# Shaping a nanobody against a Sphingomonas DUF3077 protein

A single tryptophan stands out on the mostly helical binding site of this target, a DUF3077 domain-containing protein from Sphingomonas. The binder is a 126-residue nanobody with three recognition loops, CDR1, CDR2 and CDR3. Every structure and binding effect here is computed, and none is measured.

Target sequence: MTNTRDRLSDADQAVTAVANCIASVALGFAEAGQIEAANKMMNLFEQLNNQLLPPGHYRNWLQSAVDAHRIGLKTSGLDDRQS

Starting nanobody: QVQLVESGGGLVQAGGSLRLSCAVSGRTGFVHAVGWFRQAPGKEREFVAGINTYGGTTYVADSAKGRFTISRDNAKNSVYLQMDSLKPEDTALYYCAAGLFDFDGLLSSEAFYLYWGQGTQVTVSS

In silico complex, binder last:
Amino acid sequence: MTNTRDRLSDADQAVTAVANCIASVALGFAEAGQIEAANKMMNLFEQLNNQLLPPGHYRNWLQSAVDAHRIGLKTSGLDDRQS
Amino acid sequence: QVQLVESGGGLVQAGGSLRLSCAVSGRTGFVHAVGWFRQAPGKEREFVAGINTYGGTTYVADSAKGRFTISRDNAKNSVYLQMDSLKPEDTALYYCAAGLFDFDGLLSSEAFYLYWGQGTQVTVSS
């Protein structure tokens, strides 16, 4: 009876949950057509991530959610582009 | 939002092969990782293999290395698990799961994946 989730530290699990929450909220805004709001939120999250966390794997984990959101917008044709 | 449907399970004799498919639909452009997990009766669900959807980097659990191969077809929004040299201990319900970002340190963790299929049964007889 082994639960692989029990092998992650509490901090690892918390950072994973934060990354999933921000990615899900950003996807929700994008699905609702609120692309500018999603972008502003992700820009702020990225700024705060860099201010609140030192360089390291947790900063990188949260940055991965930001990067994935931006790629998803481009792949889906929903990105904020210049004319 | 994101839906996953597994197919390709069945009954096979030991030493045989099966190919599982995971069809991903919905906002597929936001899916950056797909993983396969399995759960045998009376056991915890365990990681089998995972793939990053952009770089194509794959990860395979030690129990499956050399026998299972994960691959993707982005044009069909599908991920495949080729299972060769099957053993009775591979008998399980196999799930595919999707994550919204790509971080290879987390691909083996259930906590990383938000969307899950219903599973497809694989039964390997001796």

Each candidate changes binder residues in the parent sequence, meaning the best design so far, and is compared with it.

## Candidate 1

Binder R27 lies against target L27 and E31, S109 grazes target L8, and the A111 backbone hydrogen-bonds to target N20. How should R27→L/S109→Y/A111→E rank against the starting nanobody?

Result: Above it in predicted binding, so this becomes the parent sequence. Binder L27 adds target A30, and Y109 spreads over target D6, R7 and L8. E111 keeps the backbone bond, meets target Q13 and forms a salt bridge with target R5. Broader packing and charge pairing may both help, but no change is isolated.

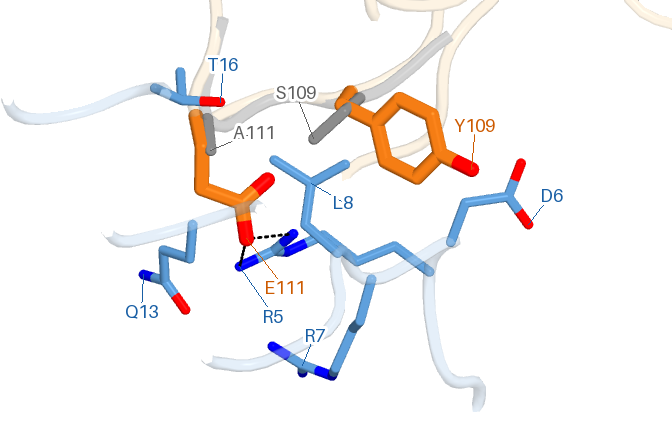
A111→E and S109→Y, with old side chains gray, new ones orange, and target residues including R5, L8 and Q13 blue. Dashes in these pictures mark polar contacts in a single prediction; the discussion ignores those that don't recur across predictions.

## Candidate 2

Binder Y54 rests on target I71 and hydrogen-bonds to T75, Y109 covers target D6 to L8, and E110 pairs with target R5. Does the binder attach better after Y54→D/Y109→M/E110→L?

Result: No, it is predicted to attach less well. D54 only brushes target I71, M109 loses target R7, and L110 gives up the salt bridge. Removing the aromatic rings plausibly costs packing, though the three effects cannot be separated.

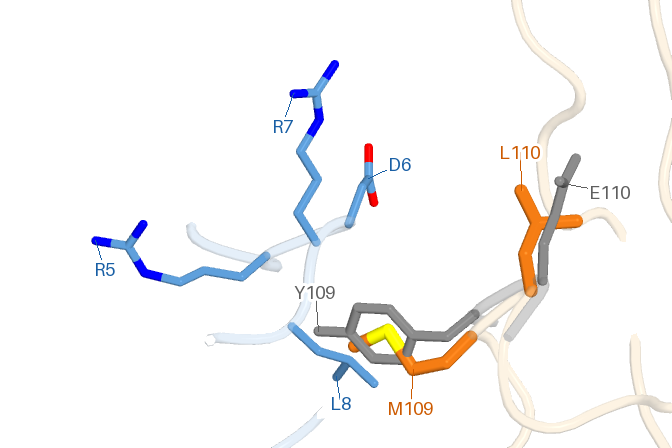
Y109→M and E110→L beside target R5, D6, R7 and L8.

## Candidate 3

Binder F30 sits among target L27, H69, G72 and L73, while binder F101 meets target A19, N20 and A65. How does binding shift, if at all, with F30→L/F101→M?

Result: Predicted binding shifts downward. Both replacements keep those partners, and M101 adds target S64, although some CDR3 contacts disappear elsewhere. Flat rings may fill these patches better than aliphatic chains, but either change could be responsible.

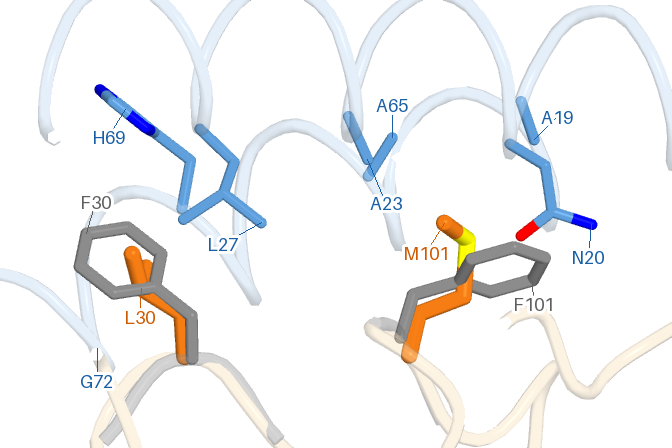
F30→L and F101→M among target A19, N20, L27, A65, H69 and G72.

## Candidate 4

In CDR1, binder F30 spans from target L27 to H69, G72 and L73. Where does F30→W rank against the parent sequence?

Result: Below it in modelled binding. W30 trades target H69 for A30, and binder Y54 loses its hydrogen bond to target T75. The larger ring may fit only by displacing its surroundings, a cost that a new salt bridge between binder E44 and target R5 apparently cannot offset.

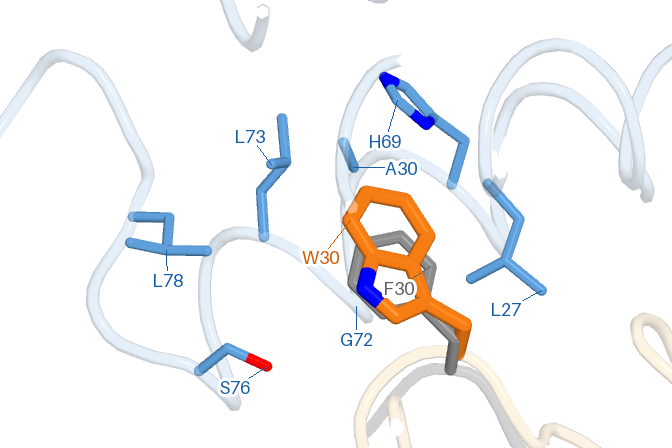
F30→W near target L27, A30, H69, G72 and L73.

## Candidate 5

Binder H32, in CDR1, lies against target A68 and I71 and hydrogen-bonds to the A68 backbone. Is attachment better after H32→N?

Result: No, it is expected to be weaker. N32 skims those residues without the hydrogen bond, and the bond from binder Y54 to target T75 also goes. Asparagine is polar too, but probably lacks the reach and flat surface of histidine.

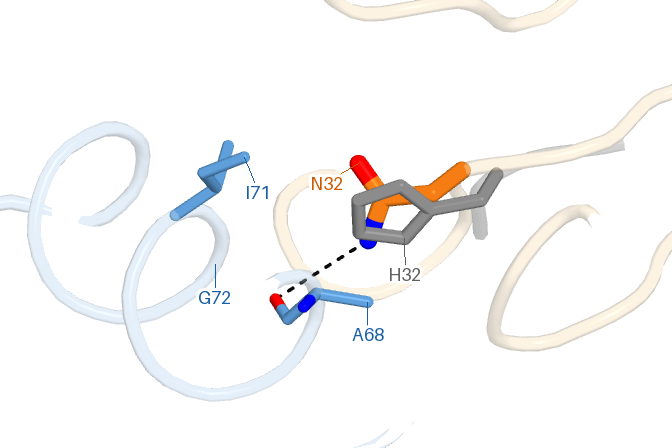
H32→N facing target A68, I71 and G72.

## Candidate 6

Binder E110, in CDR3, forms a salt bridge with target R5. Which way, if any, does E110→V move binding?

Result: Predicted binding stays about the same, and the parent sequence is retained. V110 has no lasting target contact. The salt bridge seems to contribute little, as often happens when water competes for both charges.

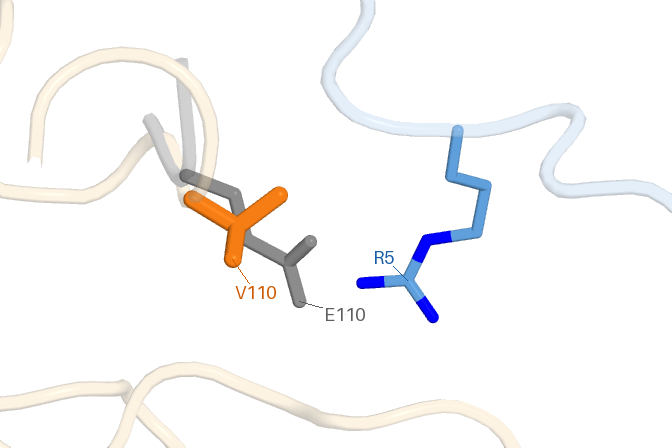
E110→V beside target R5.

## Candidate 7

Binder L106, in CDR3, leans on the target's tryptophan, W61. How does L106→N compare with the parent sequence?

Result: Roughly level in computed binding, so it is not kept. N106 lets go of the target, while binder F112 settles against target T16 and W61. This neighboring hydrophobic side chain may compensate for the missing leucine.

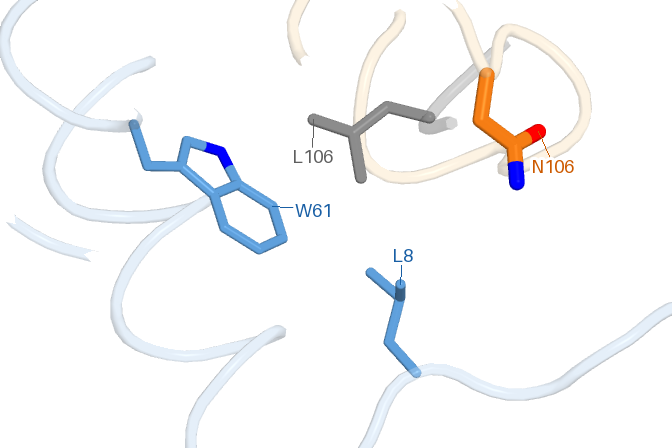
L106→N near target L8 and W61.

## Candidate 8

Binder L27 touches target L27, A30 and E31, binder Y54 engages target I71 and T75, and binder L114 meets target N20. Does L27→I/Y54→S/L114→Y give a better hold?

Result: No, the predicted hold is poorer. I27 loses target A30 and S54 falls out of contact, although Y114 adds target S24. The lost packing and T75 hydrogen bond may outweigh that gain, but no single change can be blamed.

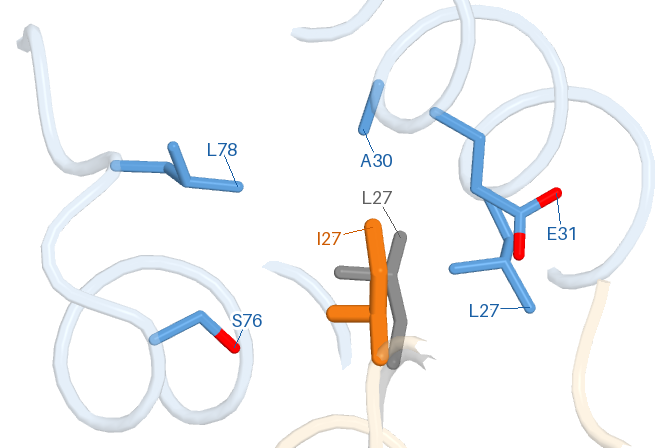
Binder L27→I against target L27, A30 and E31.

## Candidate 9

Binder L27 rests on target L27, A30 and E31, whereas binder F112 only grazes target T16 and N20. What happens to binding with L27→V/F112→N?

Result: It moves downward in the prediction. V27 loses target A30, and N112 makes no stable contact. Valine and isoleucine both branch near the backbone and both miss A30, suggesting that leucine's shape fits better, though neither is tested alone.

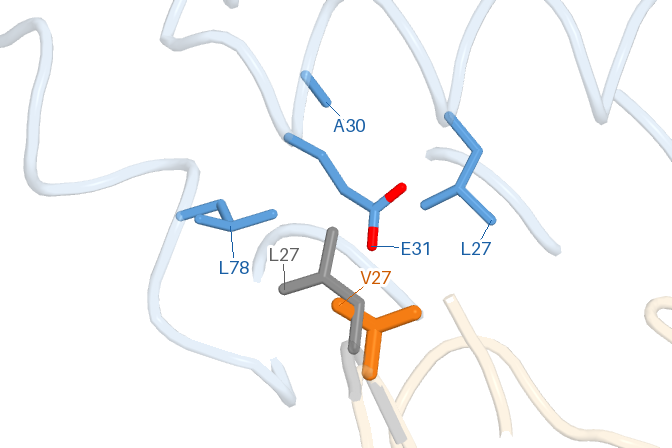
Binder L27→V against target L27, A30 and E31.

## Candidate 10

Binder F103, in CDR3, lies against target H57, N60 and W61. Where should F103→T be placed relative to the parent sequence?

Result: Above it in predicted binding, and the change is carried forward. T103 merely brushes target W61, but binder F101 now reaches target S64, and binder D102 gains a backbone hydrogen bond to that serine. A smaller side chain may let the loop seat better, repaying the loss of the ring's contacts.

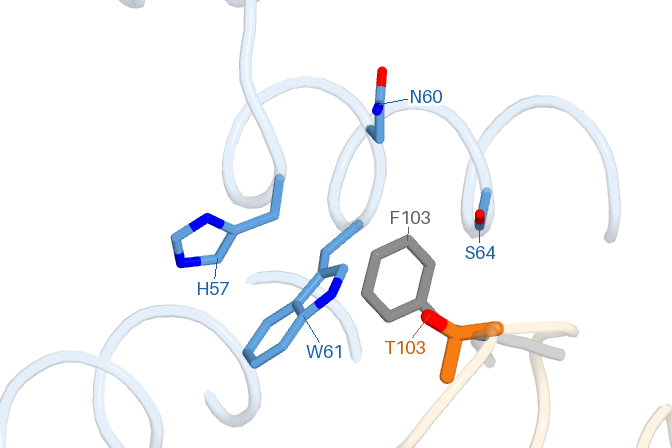
F103→T near target H57, N60, W61 and S64.

## Candidate 11

Binder G105 has no regular target partner. Binder E111 pairs with target R5, touches L8 and Q13, and bonds through its backbone to N20. Does the binder attach better with G105→A/E111→R?

Result: Yes, it is predicted to attach better, and both changes join the parent sequence. A105 grazes target W61, while R111 keeps only the backbone bond. Binder L106 and Y109 gain target T16, and binder V2 gains a backbone bond to target E31, although binder D102 loses its bond to target S64. Alanine might stiffen CDR3, or the loop might settle differently; the contacts do not decide.

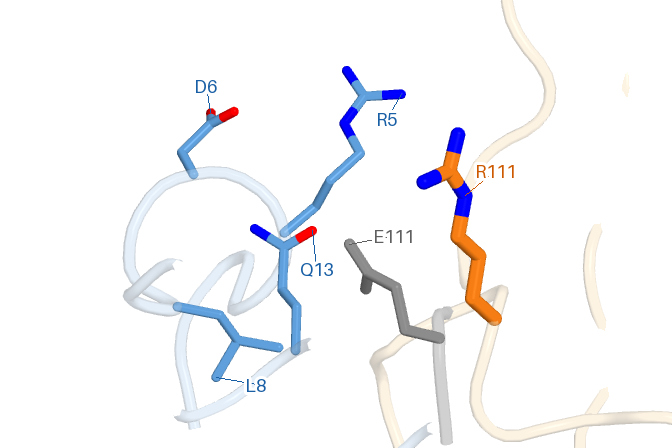
E111→R near target R5, D6, L8 and Q13.

## Candidate 12

Binder L100, in CDR3, nestles against target A23, S24 and L27. Does binding shift with L100→F?

Result: Yes, downward in the prediction. F100 retains only target L27. The rigid, larger ring probably cannot tuck against the small alanine and serine of this helix as leucine does.

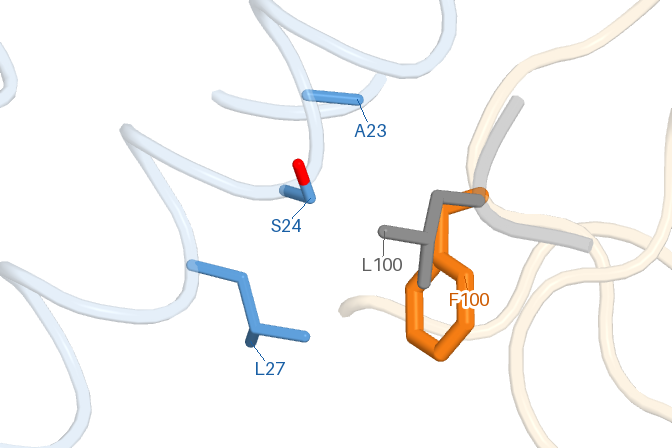
L100→F beside target A23, S24 and L27.

## Candidate 13

Binder L100 covers target A23, S24 and L27, and binder L114 touches target N20. How does L100→W/L114→Y rank against the parent sequence?

Result: Far below it in predicted binding. The complex cannot be placed reliably, so new contacts cannot be read. Crowding at position 100 would agree with the phenylalanine result, but Y114 may contribute too.

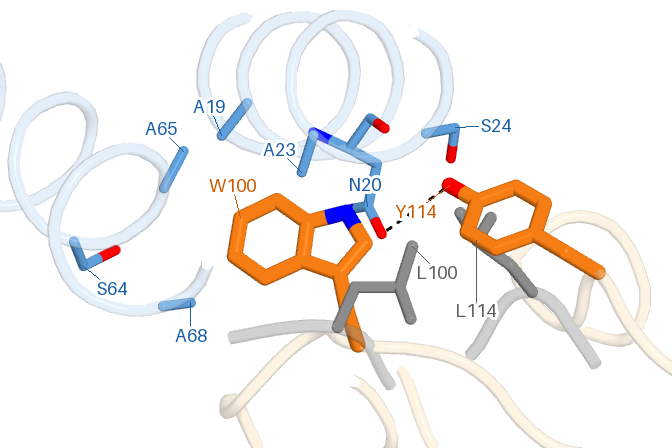
L100→W and L114→Y with target residues including N20, A23, S24 and A65.

## Candidate 14

Binder F101 bridges two helical stretches of the target, at A19 and N20 and at S64 and A65. Is the target held better after F101→T?

Result: No, it is expected to be held less well. T101 keeps only target A65, although binder T103 gains a hydrogen bond to target S64. Threonine appears too short to span both stretches, so the same swap that helps at position 103 is unfavorable here.

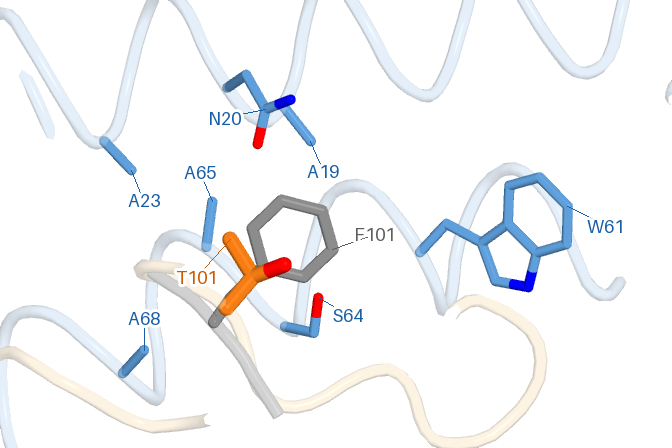
F101→T among target A19, N20, S64 and A65.

## Candidate 15

Binder Y54, in CDR2, rests on target I71 and hydrogen-bonds to target T75. How does binding respond to Y54→S alone?

Result: Predicted binding drops sharply. S54 no longer engages the target, and contacts with target S24, A30 and E31 are lost elsewhere. Serine keeps a hydroxyl but presumably needs the ring's reach and surface. Losing Y54 may therefore also explain part of candidates 2 and 8.

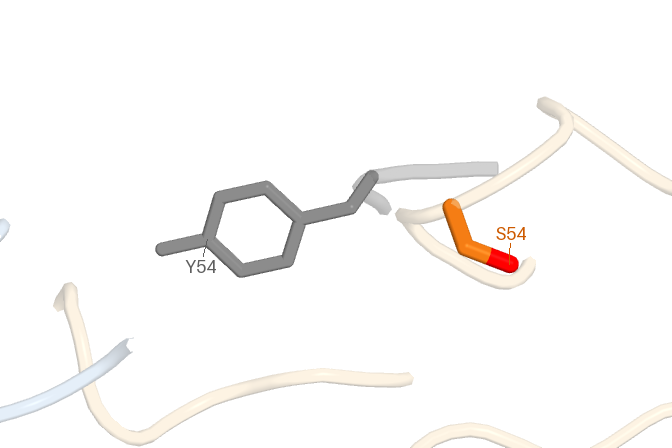
Y54→S with the old binder laid onto the new pose and no target residue near enough to draw.

## Candidate 16

Binder Y59, also in CDR2, touches target M1. Where does Y59→S stand against the parent sequence?

Result: About level in modelled binding, and the parent sequence stays. S59 loses the contact. Chain ends are often mobile, which may explain why touching the target's first residue is worth little.

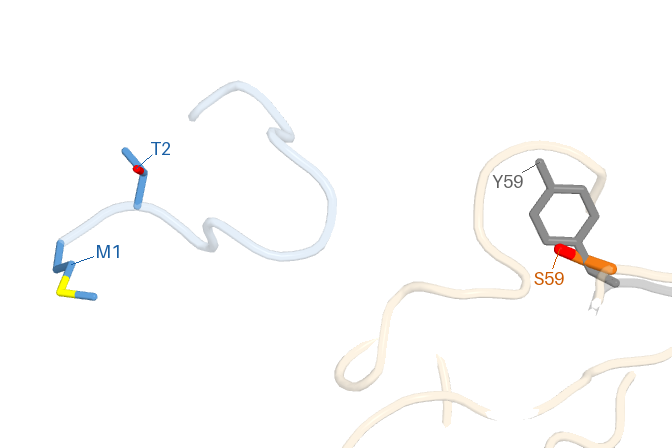
Y59→S beside target M1 and T2.

## Candidate 17

Binder H32 bonds to the target A68 backbone and touches I71, A105 skims target W61, and the R111 backbone bonds to target N20. Does H32→L/A105→Q/R111→S improve attachment?

Result: No, predicted attachment is far weaker. L32 still meets target A68 and I71, but its side chain cannot hydrogen-bond. Q105 and S111 preserve their predecessors' contacts. The missing histidine bond is a plausible cause, consistent with H32→N, though the other changes may share responsibility.

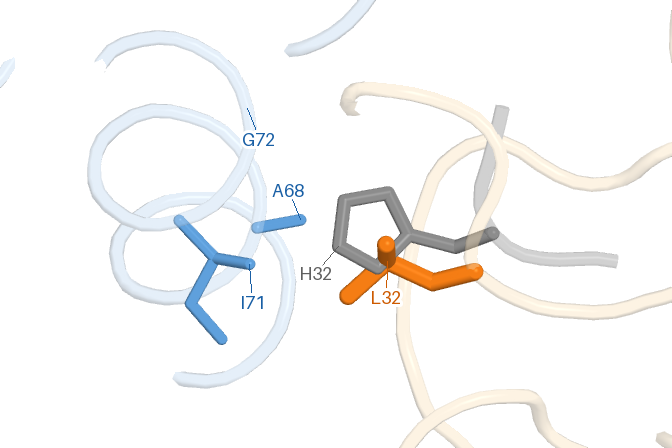
H32→L facing target A68, I71 and G72.

## Candidate 18

Binder Y54 engages target I71 and T75, while binder L114 lies against target N20. How does binding shift, if at all, with Y54→T/L114→S?

Result: It shifts far downward in the prediction. T54 loses touch with the target, and S114 replaces packing with a hydrogen bond to target N20. Given Y54→S, the missing tyrosine is the likelier cause, but the effect of S114 remains unresolved.

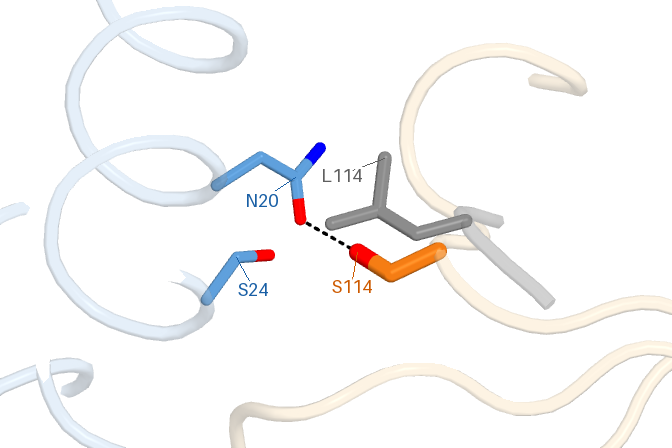
L114→S near target N20 and S24.

## Which design comes out best?

Candidate 11 does, with predicted binding far better than the start. Relative to that nanobody, it carries R27→L/F103→T/G105→A/S109→Y/A111→R.

Final sequence: QVQLVESGGGLVQAGGSLRLSCAVSGLTGFVHAVGWFRQAPGKEREFVAGINTYGGTTYVADSAKGRFTISRDNAKNSVYLQMDSLKPEDTALYYCAAGLFDTDALLSYERFYLYWGQGTQVTVSS

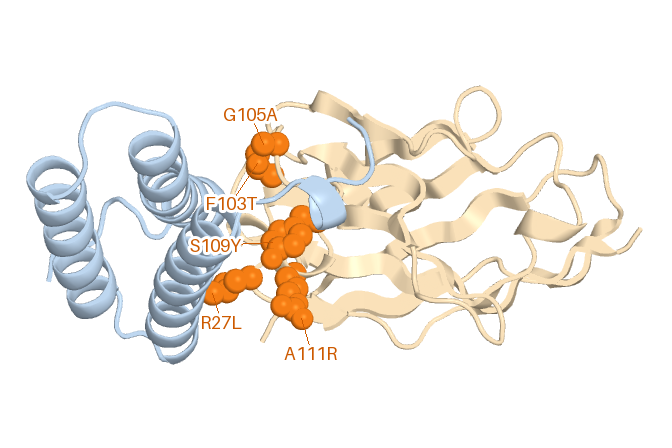
The final complex, with the target pale blue, the binder pale orange, and side chains that differ from the start as orange spheres.

## What does this target want from a binder?

The predictions favor closely fitted side chains on the target's helices, supported by hydrogen bonds. The clearest cases are binder Y54, reaching target I71 and T75, and binder H32, bonding to the target A68 backbone. The hydrophobic center favors phenylalanine at binder positions 30 and 101 and leucine at 100.

In CDR3, the smaller threonine is preferred to phenylalanine at 103. Binder L27, A105, Y109 and R111 belong to favored combinations, though their individual contributions are unknown. Binder Y59, L106 and E110 each tolerate the replacement tried.

The predictions argue against enlarging binder positions 30 or 100, shortening 54 or 101, or removing the hydrogen bond at 32. They favor a good fit against the helices over simply touching more of the target.